Researcher: The surface this minibinder covers is a largely hydrophobic, mostly helical face of a winged helix DNA-binding domain-containing protein from Thermofilum.

The target sequence is: MHKTNDVAYLLRNLNSELFNSKRFMIVSLLYIFGKMKLSELRKILDLSWGDLDTHIKKLVEQGYVELWKEPGEKKVLETVAYLTEKGRQEYEKLYDVLRAISSQIETK

The starting binder is: QKKKERKKKIEELKEGIKEDYEKFPKLIEQPKFPDDPEERIELAYEIAKIANKIFKNFIKFIKELIKLQ

Modeller: Every structure here, like every gain, loss or lack of change in binding, is a computational estimate rather than a measurement. Each design is built on, and compared with, the best so far, called the reference.

Researcher: In the binder's second helix, A51 rests against target F24 and M25, while N52 touches target M25 and hydrogen-bonds to S21. Is binding gained or reduced with A51D+N52Y?

Modeller: Predicted binding is greatly reduced, and no reliable bound arrangement emerges. Burying a charge, or replacing a hydrogen-bonding residue with a bulky ring, could each be responsible.

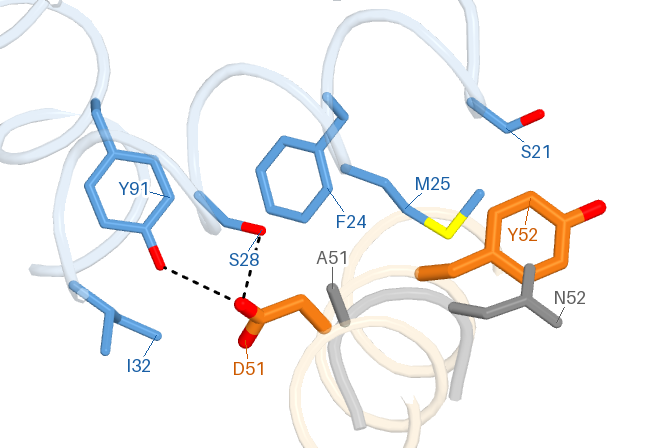
A51D+N52Y, with old side chains gray, new ones orange, and target residues including S21, F24 and M25 blue. Throughout, dashed lines are the polar contacts of just the one model drawn; the text goes by what most predictions agree on, which may be fewer bonds.

Researcher: The binder's loop residue I28 touches target I32, and its second-helix F55 covers target F19, N20, S21 and F24. Does I28K+F55M improve on the reference?

Modeller: Yes, predicted binding improves, and this becomes the reference. K28 has no lasting contact, M55 keeps all the old partners except N20, and binder L27 gains target Y31. Flexible methionine may fit better, or the loop may settle differently; neither mutation can take sole credit.

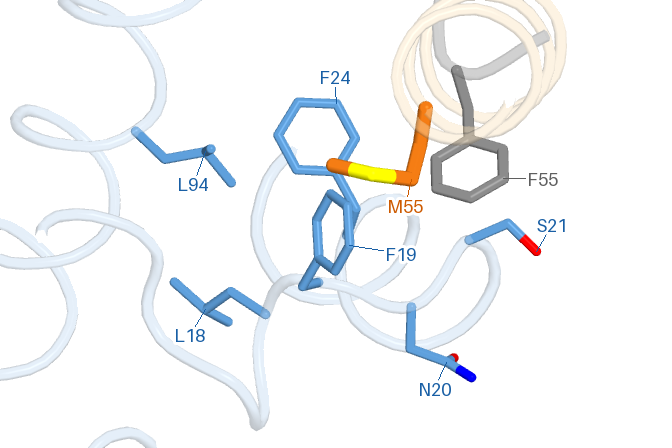
F55M beside target F19, N20, S21 and F24.

Researcher: What affinity change is expected for A51I, at the alanine facing target F24 and M25?

Modeller: A large decrease. Isoleucine keeps both partners and adds target S28, but binder R40, I54 and K56 lose contacts. The extra bulk probably props the helix away.

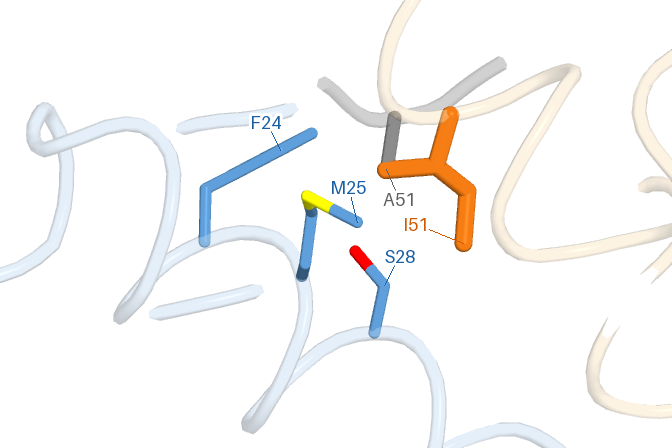
A51I beside target F24, M25 and S28.

Researcher: In the binder's first helix, Y21 lies against target Y95 and R99. What does Y21F do to the interaction?

Modeller: It tightens the modelled interaction and joins the reference. F21 keeps those partners and adds target L98, while binder P25 gains a backbone hydrogen bond to target Y95. Removing the hydroxyl plausibly lets the ring settle into this hydrophobic patch.

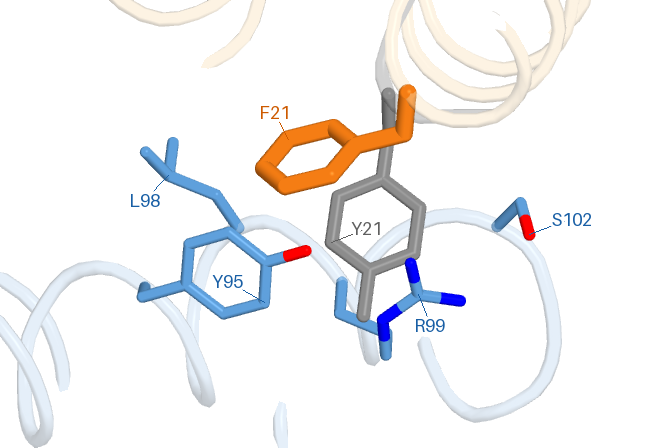
Y21F among target Y95, L98, R99 and S102.

Researcher: Binder E39, in the second helix, has no persistent partner, whereas A51 meets target F24 and M25. How does E39T+A51T alter the interaction?

Modeller: The predicted interaction is diminished. T39 stays out of contact, T51 adds target S28, and binder loop residues P25 and L27 lose contacts. Crowding at 51 is a plausible cause, though the pair cannot establish it.

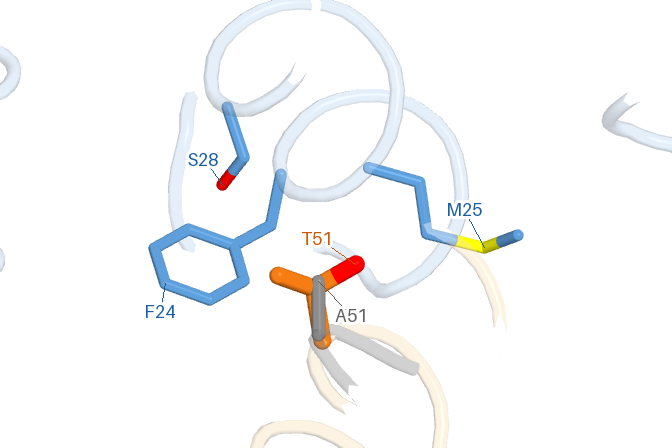
A51T beside target F24, M25 and S28.

Researcher: Binder E22, in the first helix, also lacks a regular partner. Is binding gained or reduced with E22K+A51T?

Modeller: Reduced, by prediction. K22 makes no stable contact, and T51 again reaches target S28 as loop contacts disappear. Suspicion falls on the shared threonine.

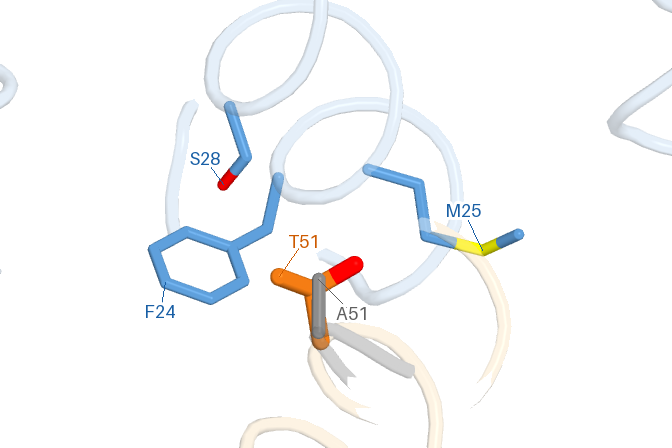
A51T with target F24, M25 and S28.

Researcher: The binder's second-helix I47 nestles against target L29, I32 and F33. Does I47V bind better than the reference?

Modeller: No, computed binding declines. Valine retains target L29 and I32 but loses F33, suggesting it is too short to span this hydrophobic patch.

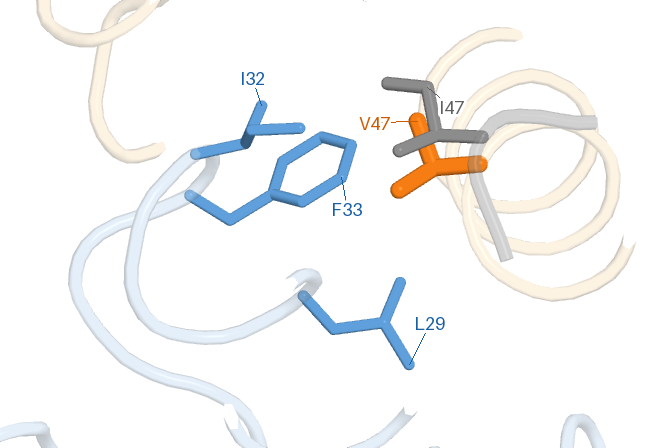
I47V beside target L29, I32 and F33.

Researcher: Farther along, binder F58 contacts target L14, F19, L98 and I101. What is the expected affinity change for F58Q?

Modeller: None to speak of, so the reference stays. Glutamine keeps only target L98 of those partners, but also hydrogen-bonds to its backbone. That bond, with shifts elsewhere, may offset the lost hydrophobic contact.

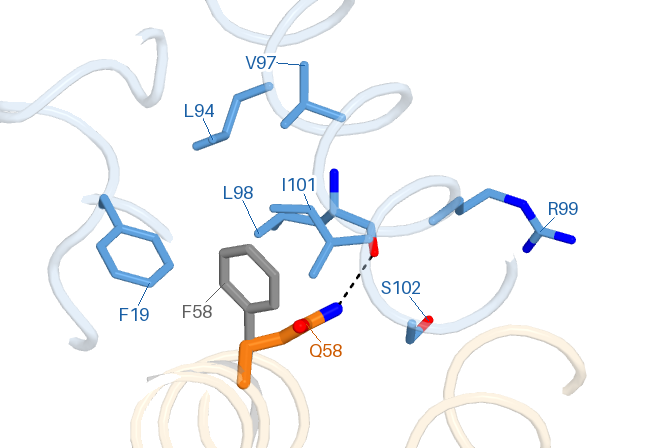
F58Q near target F19, L98 and I101.

Researcher: What does A51T alone do to the interaction, replacing the methyl group against target F24 and M25?

Modeller: It loosens the predicted interaction. T51 adds target S28, while the binder's loop loses contacts, including the P25 hydrogen bond. Threonine is thus enough to do harm, probably because its branched side chain needs too much room.

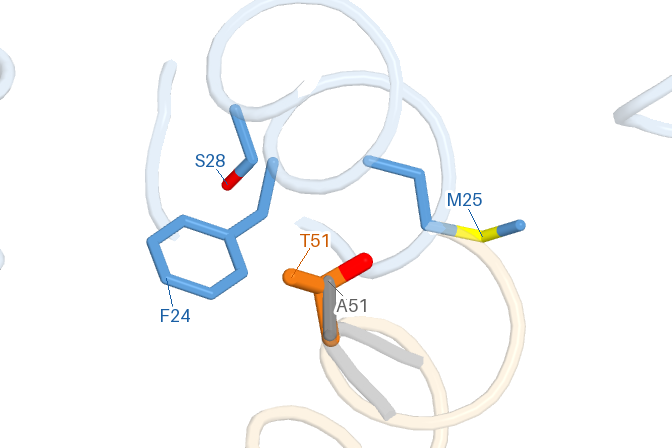
A51T facing target F24, M25 and S28.

Researcher: The binder's second-helix A44 touches only target F33. How does A44M+A51T alter the interaction?

Modeller: It is diminished in the prediction. M44 extends to target M36 and I44, while T51 again meets target S28. The longer reach apparently cannot compensate for threonine, though methionine's own effect is unknown.

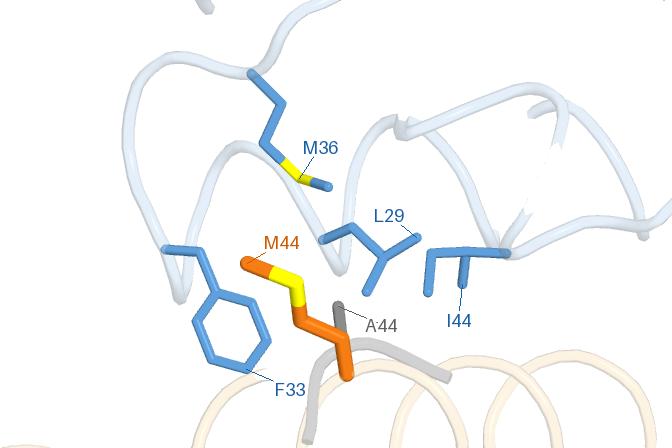
A44M among target L29, F33, M36 and I44.

Researcher: Binder A44 and I47 share target F33 as a partner. Is binding gained or reduced with A44M+I47V?

Modeller: Modelled binding is reduced. M44 touches target L29, F33, M36 and I44, but V47 loses target I32. As with I47V alone, the shorter side chain seems unable to cover its whole patch.

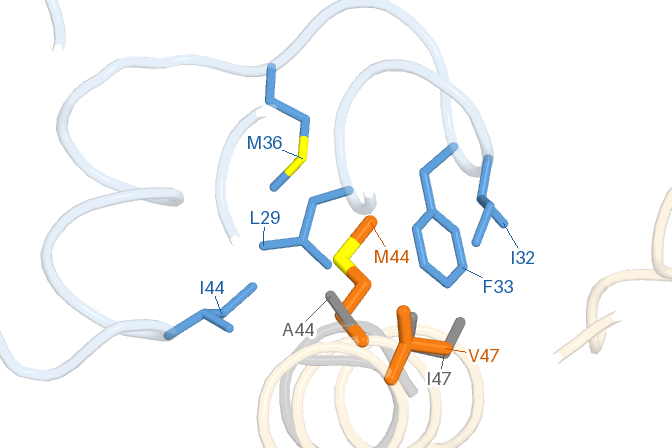
A44M+I47V beside target L29, I32, F33, M36 and I44.

Researcher: Late in the binder's second helix, I62 leans on target L10 and F19. Does I62L improve binding?

Modeller: No, predicted binding is on a par, and I62 stays. Leucine keeps target F19 but loses L10, suggesting some tolerance for hydrophobic shape here.

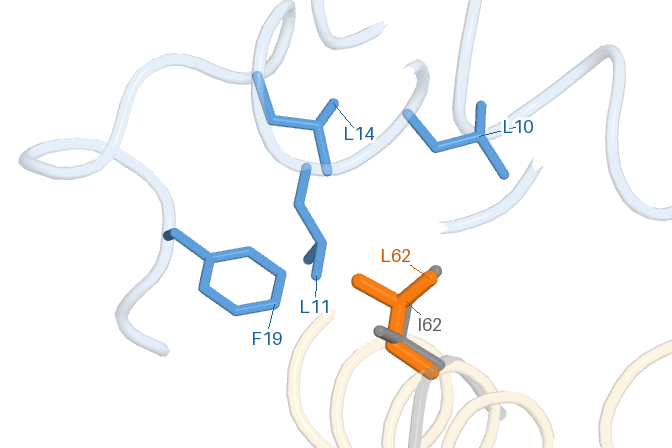
I62L near target L10, L11, L14 and F19.

Researcher: Nearby, binder K60 has no settled contact, and L65 touches target V7. What affinity change is expected for K60E+L65W?

Modeller: A decrease. E60 remains unengaged and W65 adds target A8 and L11, but the binder loses its P25 hydrogen bond and I41's contact with target E40. The large ring may shift the binder, although the charge reversal could also matter.

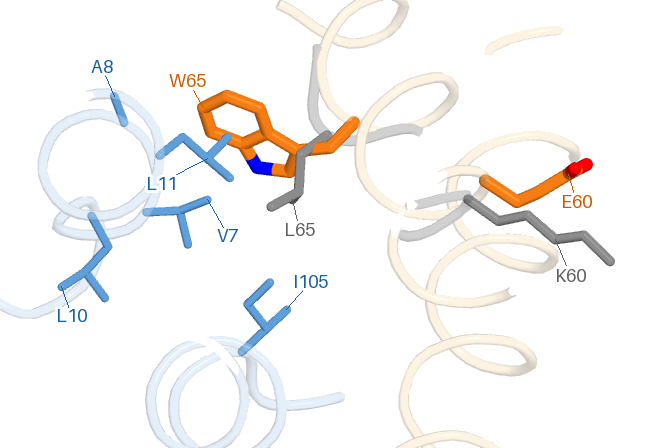
K60E+L65W with target V7, A8 and L11.

Researcher: The binder's loop residue K26 grazes target Y95, and its second-helix L43 rests on target F33. What does K26R+L43I do to the interaction?

Modeller: Nothing notable; the computed interaction holds, and the reference stays. R26 sits near the similarly positive target R99, and I43 only brushes target F33. Both look unfavorable, so these contacts do not explain the tolerance.

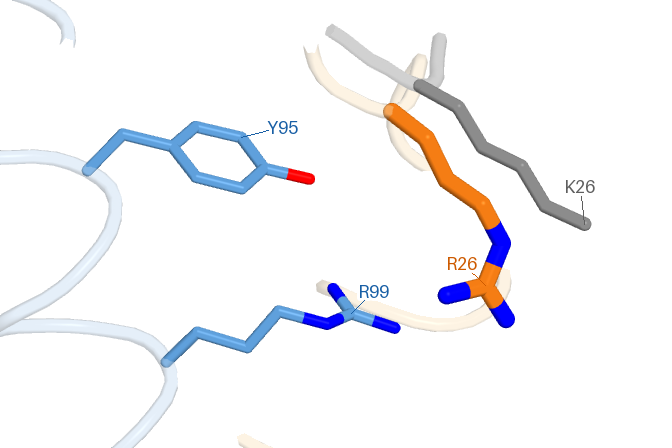
K26R near target Y95 and R99.

Researcher: In the binder's second helix, A48 contacts target L29, while I66 skims target V7 and L11. How does A48I+I66Y alter the interaction?

Modeller: The predicted interaction is greatly diminished. I48 adds target M25, I44 and L45, Y66 finds no lasting partner, and the binder's loop loses contacts. Overfilling a tight spot at 48 is plausible, but the mutations are not separated.

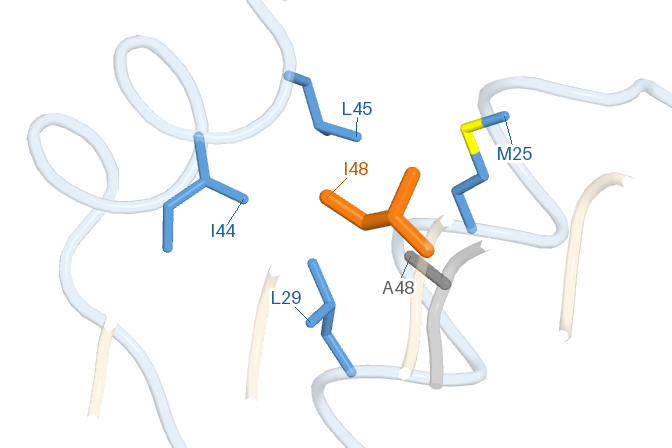
A48I among target M25, L29, I44 and L45.

Researcher: Early in the binder's first helix, K3 makes no consistent contact. Is binding gained or reduced with K3R?

Modeller: Neither; predicted binding is unchanged, and K3 stays. Arginine hydrogen-bonds to the backbone of target K108, a chain end perhaps too mobile and exposed to offer much.

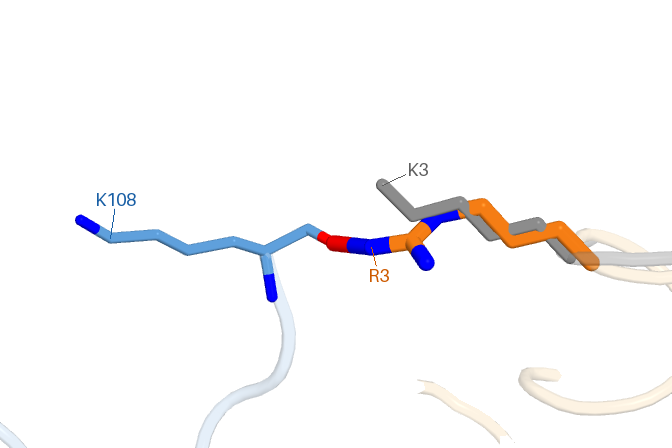
K3R beside target K108.

Researcher: Binder I62 meets target L10 and F19, and binder L65 meets target V7. Does I62T+L65D improve on the reference?

Modeller: No, modelled binding declines. T62 touches target L11 instead, D65 scarcely reaches target V7, and binder N52 loses its hydrogen bond. Polar and charged side chains probably suit this hydrophobic patch poorly.

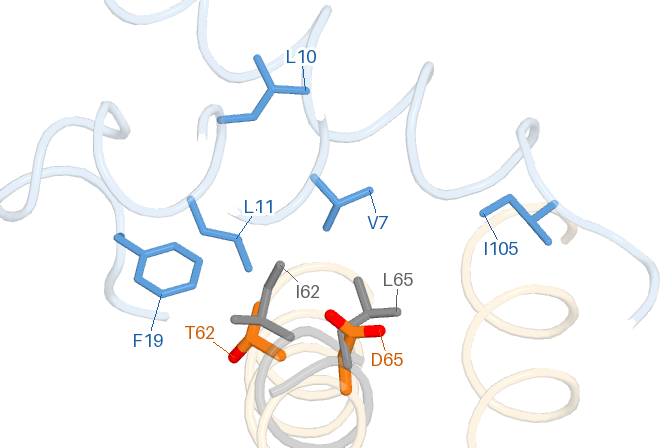
I62T+L65D near target V7, L10, L11 and F19.

Researcher: Which design is best overall?

Modeller: The one carrying Y21F+I28K+F55M, predicted to bind far better than the start: QKKKERKKKIEELKEGIKEDFEKFPKLKEQPKFPDDPEERIELAYEIAKIANKIMKNFIKFIKELIKLQ

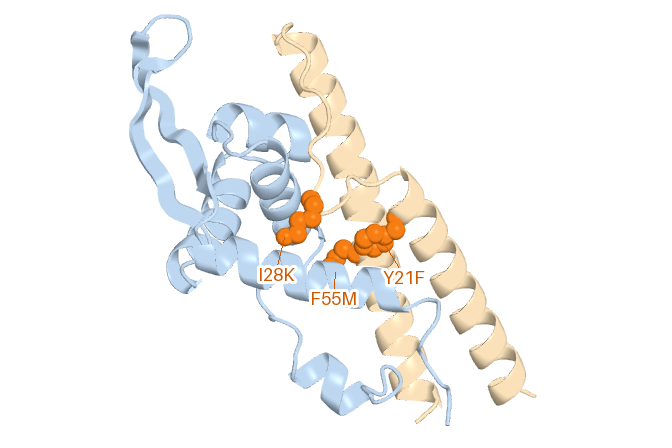
The final complex, with the target pale blue, the binder pale orange, and the Y21F+I28K+F55M side chains as orange spheres.

Researcher: What does this target want from a binder?

Modeller: The predictions favor a close-fitting hydrophobic face. Binder position 21 prefers phenylalanine to tyrosine against target Y95, L98 and R99, and position 47 prefers isoleucine to valine across target L29, I32 and F33. Methionine at 55, over target F19, S21 and F24, is favored together with lysine at 28. The best design also has hydrogen bonds from binder N52 to target S21 and from the binder's P25 backbone to target Y95. Binder positions 62 and 65 seem suited to medium aliphatic side chains, while 58 accepts either phenylalanine or a hydrogen-bonding glutamine.

Above all, the predictions favor alanine at binder position 51, and probably at 48. They argue against bulk there, and against making 62 and 65 polar together. A larger side chain can touch more of the target and still lower predicted binding, often with contacts lost elsewhere.